The target was ribosomal protein L7Ae from Lachnospiraceae, or possibly one domain of it.

Target sequence: MQNRTISMIGIAAKAGKVVSGEFSTEKAIKEFKAYLVIVAKDASDNTKKKFKNSTDFYKVKYVELFDKDELGRCIGKEFRASIAVTDENLANAILKTID

Starting nanobody, numbered sequentially rather than by an antibody scheme: QVQLQESGGGLVQAGGSLRLSCAASERSFFNNIMGWFRQGPGKEREFAAAISLIDGSTYYADSVKGRFTISRDNDKNTVYLQMNSLKPDDTAVYYCAAARSPYLEDFASESKVKYWGQGTQVTVSS

Backbone model:
Amino acid sequence: MQNRTISMIGIAAKAGKVVSGEFSTEKAIKEFKAYLVIVAKDASDNTKKKFKNSTDFYKVKYVELFDKDELGRCIGKEFRASIAVTDENLANAILKTID
Amino acid sequence: QVQLQESGGGLVQAGGSLRLSCAASERSFFNNIMGWFRQGPGKEREFAAAISLIDGSTYYADSVKGRFTISRDNDKNTVYLQMNSLKPDDTAVYYCAAARSPYLEDFASESKVKYWGQGTQVTVSS
């Protein structure tokens, strides 16, 4: 389950369909480029509340998954509190692995 | 897959009114724009009206401006097209459509539309 999720996020990142970091994630949401936002479970309550509200408003899927270390490593980076998947098909594929 | 279901079409006399409805299934989650296109006999499909599901702003083709009003009920995932002062030239199959874009005017381009309904016939008699 998580192995497939990690692999699919990695595929999306290699395809150039992932942005990361709070600024880039929020920008992608507000520009209607994001389809799925993943926030680390150990992100701050303020970060979680912010992205829950903006994803609901802009019609973007929201999940909390992994810790910051795991989320960063999925996309070949250091710690990341948030990422956005910017391709609808890849976002839906990732969501299917979480179900 | 997005399911868009039109209703409210029919036969009406010139000068009359009709109200079309389009209900979107929960599968249309990502779409922030909905609206209507129409295709008259022997004509290409053309844009009629669009509404943002985010802020309610509207955009109309010149041919319907002032006569047609698009509105929304986000709680029911439904948009409406109130068509007044109908003319025989308004006779067409009316298609509900949905898209995702930061620009409402992008909806006027058929190539930017992602999802289409089945269409509902509106016939305006002389």

Nothing here rests on measurement, and every structure and outcome is a prediction.

As a result of L53E, predicted affinity fell sharply. Leu53, in the binder's CDR2, had rested against the target's Lys59, and the variant had no reliable pose. Glutamate might seem a natural partner for lysine, but leucine probably used the hydrocarbon part of that side chain, where a carboxylate is costly to shield from water. The starting design remained the template.

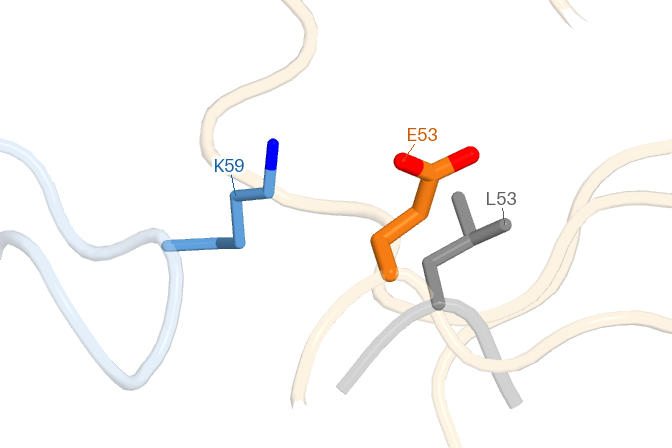
L53E beside the target's Lys59, with the old side chain in gray, the new one in orange and the target in blue. Here and below, any dashes link polar atoms that lie close in one sampled model; only those that persist from model to model count as bonds in the text.

In terms of predicted binding, F29V+P102K was a long step backward from the template. The binder's Phe29, in CDR1, had lain along target residues Lys59, Val60 and Lys61, while Pro102 in CDR3 met the target's Phe32. Valine has less reach, and lysine replaces a rigid ring with a flexible, charged chain. Either could explain why no dependable complex emerged.

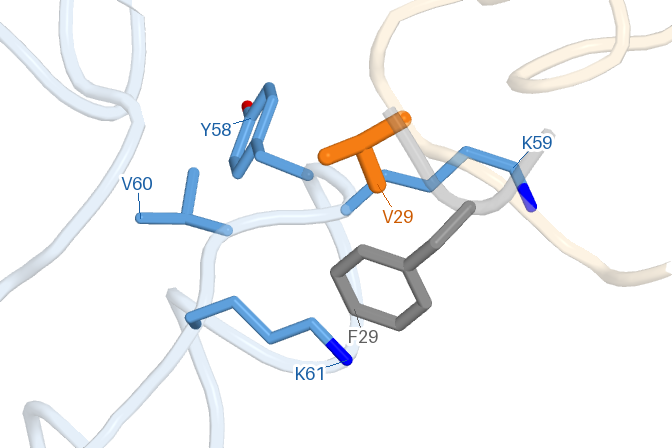
F29V, laid onto the earlier pose, with target residues Tyr58, Lys59, Val60 and Lys61.

When F30R+R100L was put into the binder, computed affinity dropped steeply, leaving the pose uncertain. Phe30 in CDR1 had contacted the target's Tyr35, Lys61 and Glu88. Arg100 in CDR3 had hydrogen-bonded to the target backbone at Phe32, Ala34, Tyr58 and Lys59 while leaning against Phe32 and Tyr35. A leucine side chain cannot donate such bonds, although the simultaneous loss of the binder's aromatic ring may also have mattered.

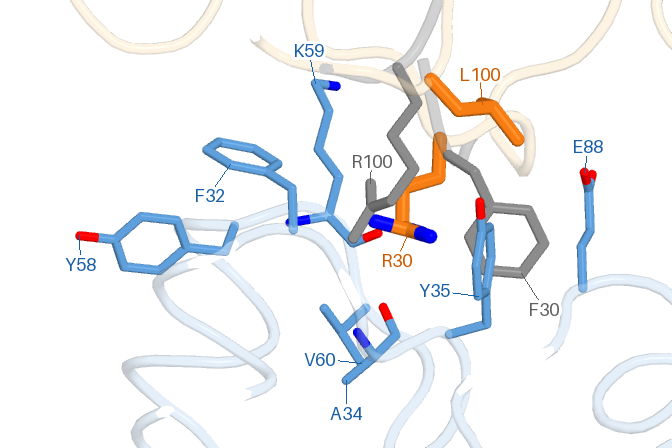
F30R+R100L, laid onto the earlier pose, with target residues including Phe32, Tyr35, Lys59 and Glu88.

With F30E+S101M, expected affinity decreased greatly, and the binder could not be placed with confidence. Glutamate removed the ring of Phe30 and may have brought a negative charge close to the target's Glu88. Ser101 in CDR3 had only grazed the target's Phe32, but methionine needs more room, so the cause could lie at either position.

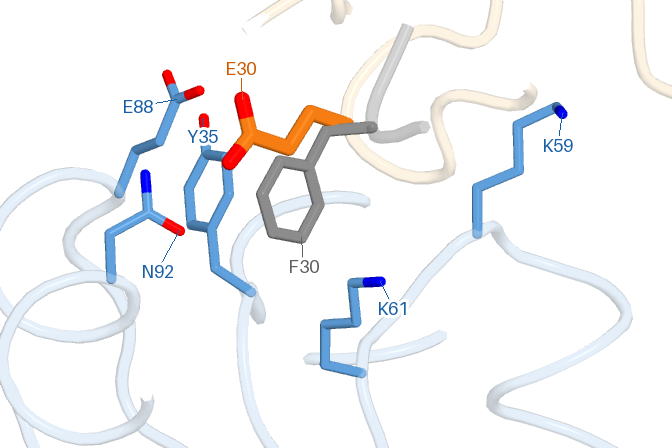
F30E, laid onto the earlier pose, with target residues including Tyr35, Lys61 and Glu88.

For modelled binding, N32I was far worse than the template. The binder's Asn32, in CDR1, had sat against the target's Phe32, and isoleucine yielded no convincing pose. A hydrophobic residue would ordinarily suit an aromatic neighbor, which suggests that the shape or polarity of asparagine mattered here.

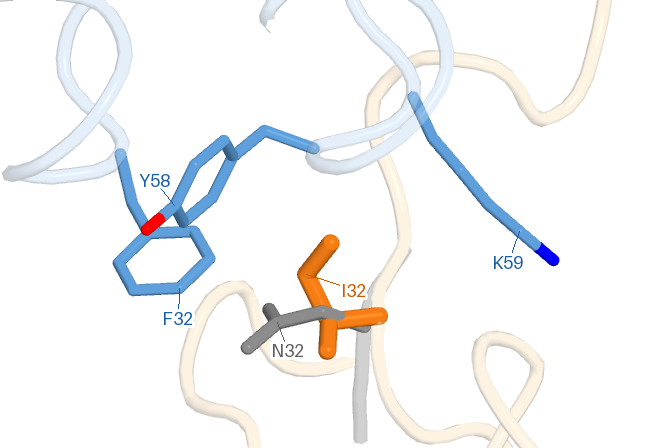
N32I with target residues Phe32, Tyr58 and Lys59.

Introducing I54V lowered predicted affinity drastically. Ile54 in CDR2 had nestled against the target's Phe57 and Lys59, whereas the valine variant lacked a trustworthy pose. Valine keeps the branching and hydrophobicity but is shorter by a carbon, so this contact appeared to depend on reach.

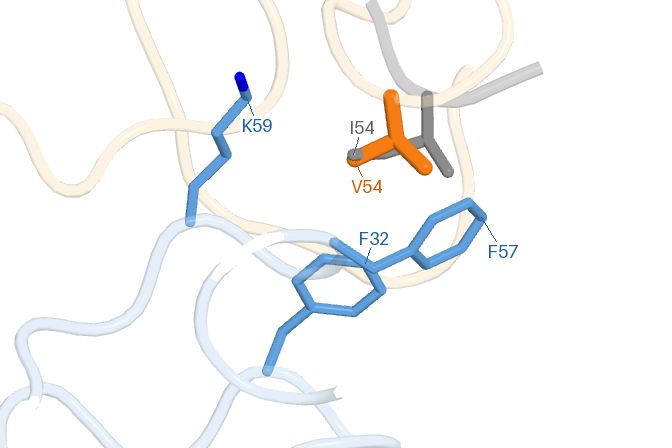
I54V with target residues Phe32, Phe57 and Lys59.

As a result of N31Q+S101G, predicted affinity increased, and this variant became the template. Asn31 in CDR1 had brushed the target's Lys59, and the longer glutamine also came within light contact of Glu88. Gly101, like serine, only skimmed the target's Phe32. The binder's Phe29 meanwhile lost its close fit along Lys59, Val60 and Lys61 of the target. These contacts did not explain the gain. A longer amide or a more pliable CDR3 may have helped, but neither mutation was tested alone.

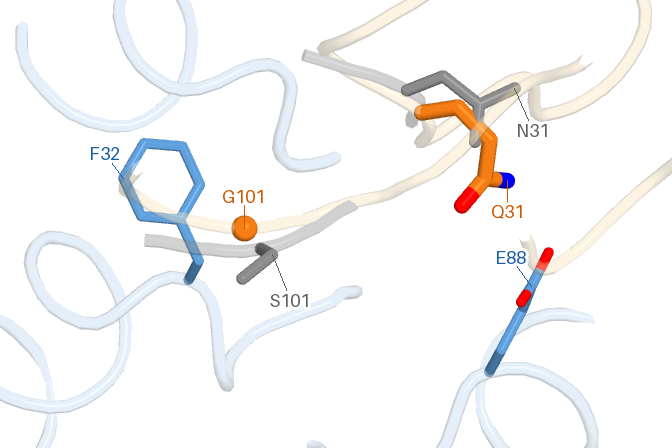
N31Q+S101G with target residues Phe32 and Glu88.

In computed binding, F29L+N32S fell far behind the new template and gave no credible pose. The binder's Phe29 had by then only a glancing contact with the target's Lys59, while Asn32 still met the target's Phe32. Both replacements were smaller, and either may have left CDR1 poorly supported.

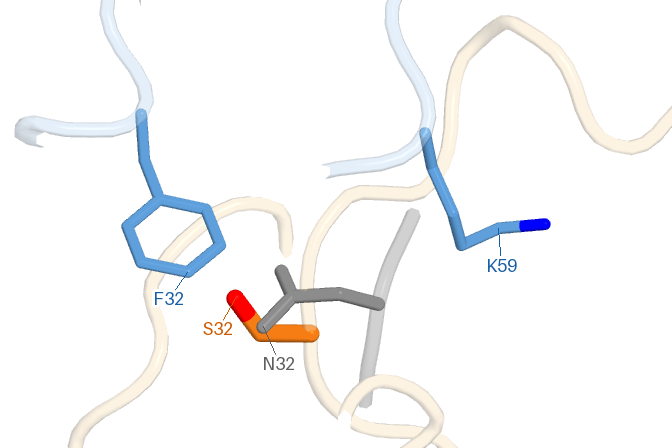
N32S, laid onto the earlier pose, with target residues Phe32 and Lys59.

When I54N+G101L entered the binder, expected affinity plunged and no clear binding mode remained. In this template Ile54 lay against the target's Phe32, Phe57 and Tyr58, an aromatic patch probably ill suited to a small polar amide. Leucine also added bulk where Gly101 had scarcely reached the target's Phe32, and the two effects could not be separated.

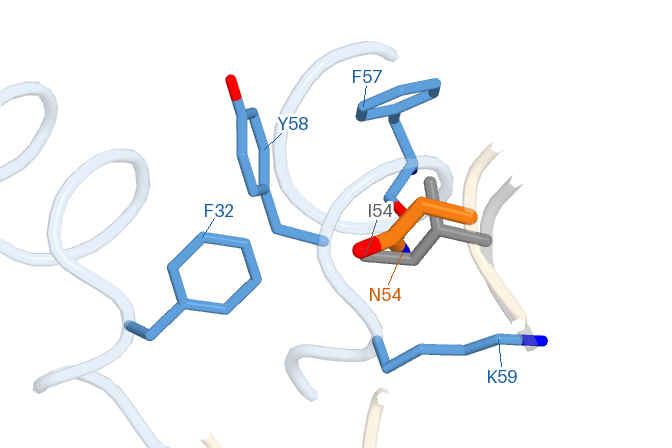
I54N with target residues Phe32, Phe57, Tyr58 and Lys59.

Y115F brought a large decrease in predicted affinity. Tyr115 in CDR3 had hydrogen-bonded to the target's Glu88, whereas phenylalanine made no lasting contact with the target. The binder's Phe30 gained a contact with the target's Lys61, evidently without compensating. Because only a hydroxyl was removed, that group seemed important, perhaps as a polar partner for the carboxylate.

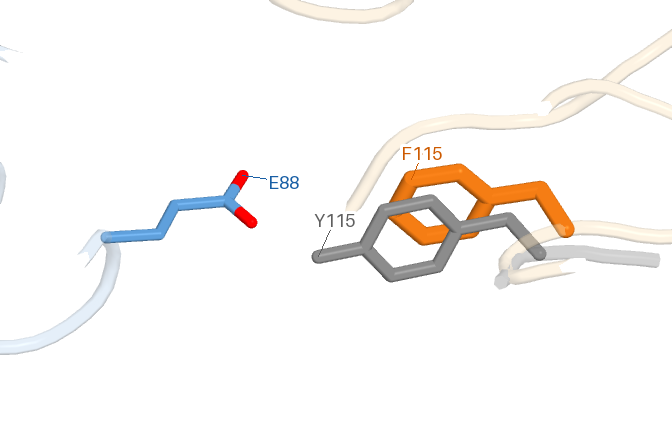
Y115F with the target's Glu88.

In terms of modelled binding, F29T was a major setback relative to the template. Where Phe29 had grazed the target's Lys59, threonine settled against Lys61. The binder's Phe30 also reached that lysine, and Arg100 regained a hydrogen bond to the target's Lys59 backbone, but Tyr115 lost its bond to the target's Glu88. With contacts both gained and lost, the size of the decline was not readily explained.

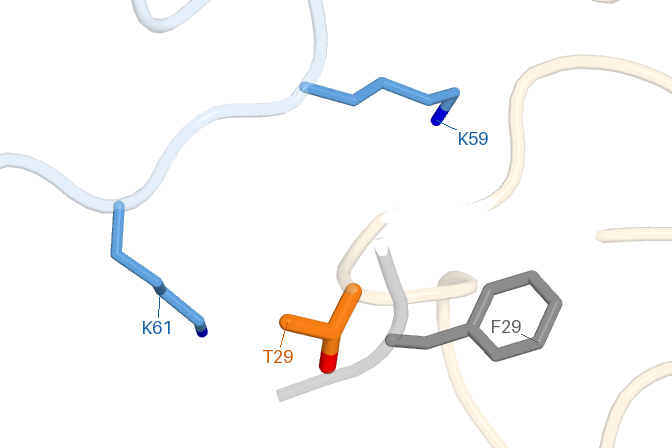
F29T with target residues Lys59 and Lys61.

Putting F30M+G101D into the binder reduced computed affinity severely, and the pose became unreliable. Phe30 had been lodged against the target's Tyr35 and Glu88, and methionine, though hydrophobic, lacks its flat, rigid face. Aspartate introduced a charge and restricted the backbone where glycine had lightly touched the target's Phe32. Either change could have been responsible.

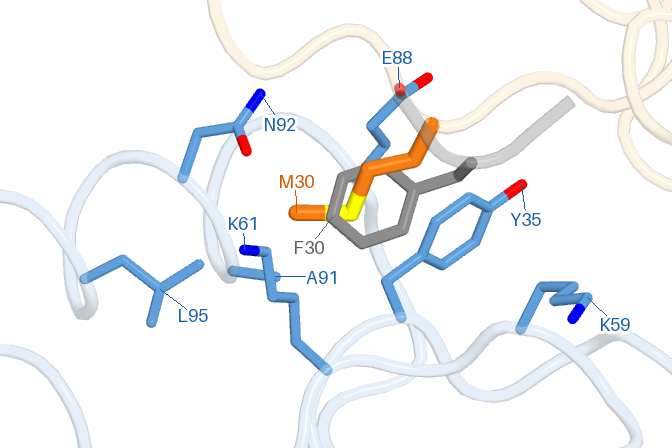
F30M with target residues including Tyr35, Lys61 and Glu88.

As a result of F29Y+R100H, predicted affinity decreased steeply, with no well-defined complex. Tyrosine added a hydroxyl to a ring that had been only marginally in contact with the target's Lys59. Histidine is shorter than arginine and mostly uncharged, so it probably could not reproduce the bonds from Arg100 to the target backbone at Phe32, Ala34 and Tyr58.

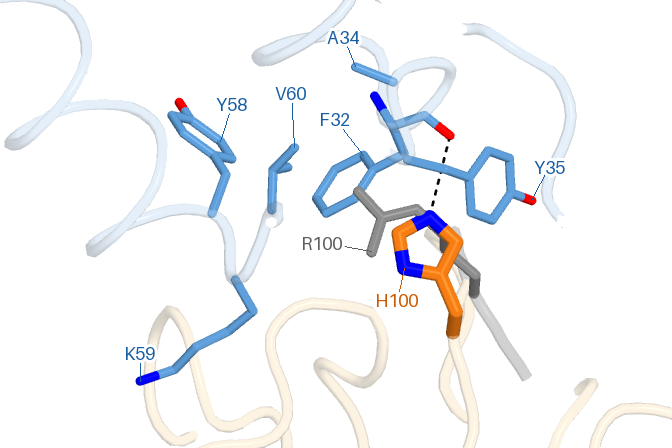
R100H with target residues including Phe32, Ala34, Tyr35 and Tyr58.

In predicted binding, F29Y alone was an improvement over the template and was carried forward, implicating R100H in the preceding decline. Tyr29 lay against the target's Lys59 and Lys61, where phenylalanine had only brushed Lys59. The other shifts matched those seen with threonine: Phe30 reached the target's Lys61, Arg100 bonded to the target's Lys59 backbone, and Tyr115 lost its bond to the target's Glu88. That bond was therefore not indispensable. The likelier distinction was tyrosine itself, a broad ring with a polar edge, able to span both lysines.

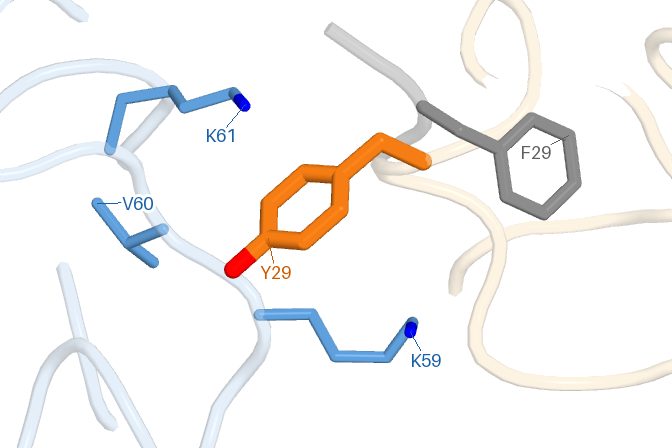
F29Y with target residues Lys59, Val60 and Lys61.

When R27N+A99K was added, expected affinity rose, and the variant became the template. Neither position 27 in CDR1 nor position 99 in CDR3 made steady contact with the target, before or after. Elsewhere, the binder's Tyr29 gained contact with the target's Val60, Gln31 hydrogen-bonded to the target's Glu88, and Ile54 returned to the target's Lys59. The benefit was presumably indirect, through the shape of the loops, and could not be assigned to either mutation.

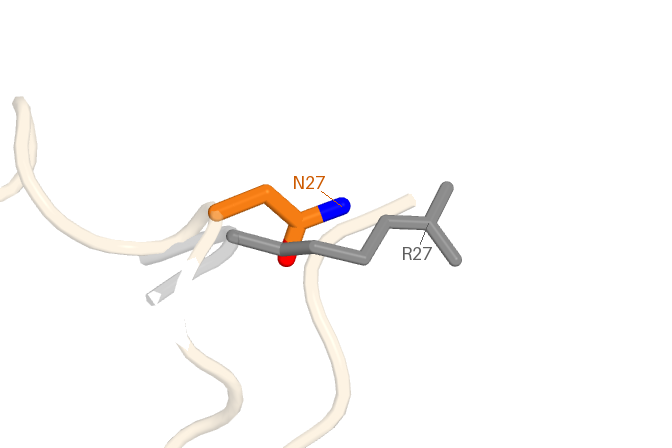
R27N, with no target residue near enough to be drawn.

With R100L+Y115H, modelled affinity fell greatly and no reliable pose was found, so the template was kept. Leucine removed the side chain with which Arg100 had bonded to the target backbone at Phe32, Ala34, Tyr58 and Lys59. Tyr115 had again been bonded to the target's Glu88 in this template, and the shorter histidine may not have reached it. Both losses plausibly contributed.

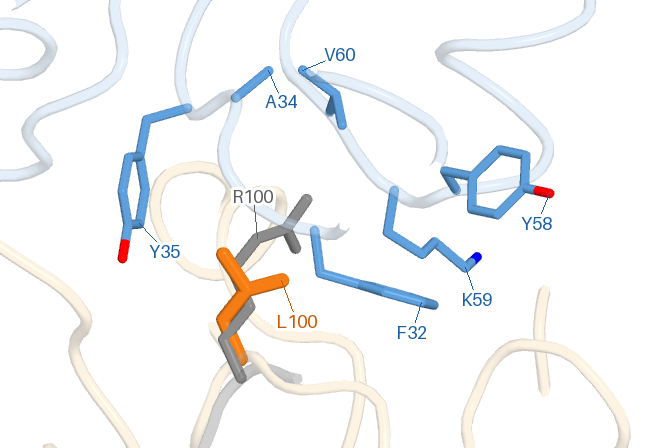
R100L with target residues including Phe32, Ala34, Tyr58 and Lys59.

The best design overall carried R27N+F29Y+N31Q+A99K+S101G and was predicted to bind far better than the starting nanobody, with a confidently modelled interface.

Final sequence: QVQLQESGGGLVQAGGSLRLSCAASENSYFQNIMGWFRQGPGKEREFAAAISLIDGSTYYADSVKGRFTISRDNDKNTVYLQMNSLKPDDTAVYYCAAKRGPYLEDFASESKVKYWGQGTQVTVSS

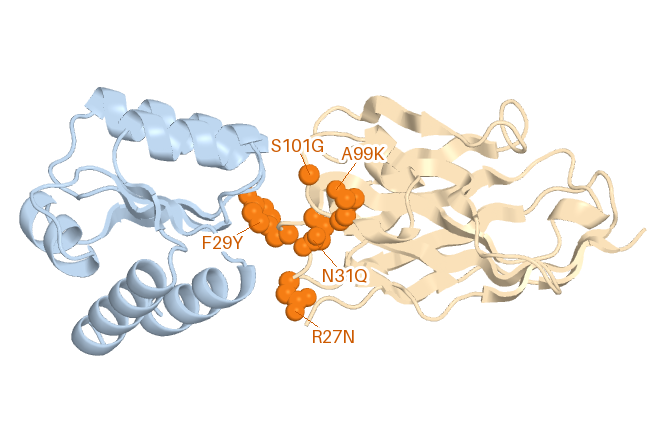
The final complex, with the target in pale blue, the binder in pale orange and the side chains that differ from the start as orange spheres.

Against this target, the predictions favored arginine at binder position 100, bonding to the target backbone at Phe32, Ala34, Tyr58 and Lys59. They favored tyrosine at 29, lying along the target's Lys59, Val60 and Lys61 and making a backbone hydrogen bond to Lys59, with Phe30 alongside against the target's Tyr35, Lys61 and Glu88. Isoleucine suited position 54, beside the target's Phe32, Phe57 and Lys59, while the binder's Asn32 and Pro102 also met that Phe32. The target's Glu88 was served by polar partners: hydrogen bonds from Gln31 and Tyr115, and a salt bridge from Lys114, which was never varied.

The changes most clearly disfavored were those tested singly: glutamate at binder position 53, isoleucine at 32, valine at 54, threonine at 29 and phenylalanine at 115. Replacing Arg100, Phe30 or Pro102, or putting anything larger than serine at 101, also accompanied large predicted losses, though only in combination with other mutations. The predictions thus favored preserving the length, shape and hydrogen-bonding groups of the central side chains, since even conservative trimming proved costly.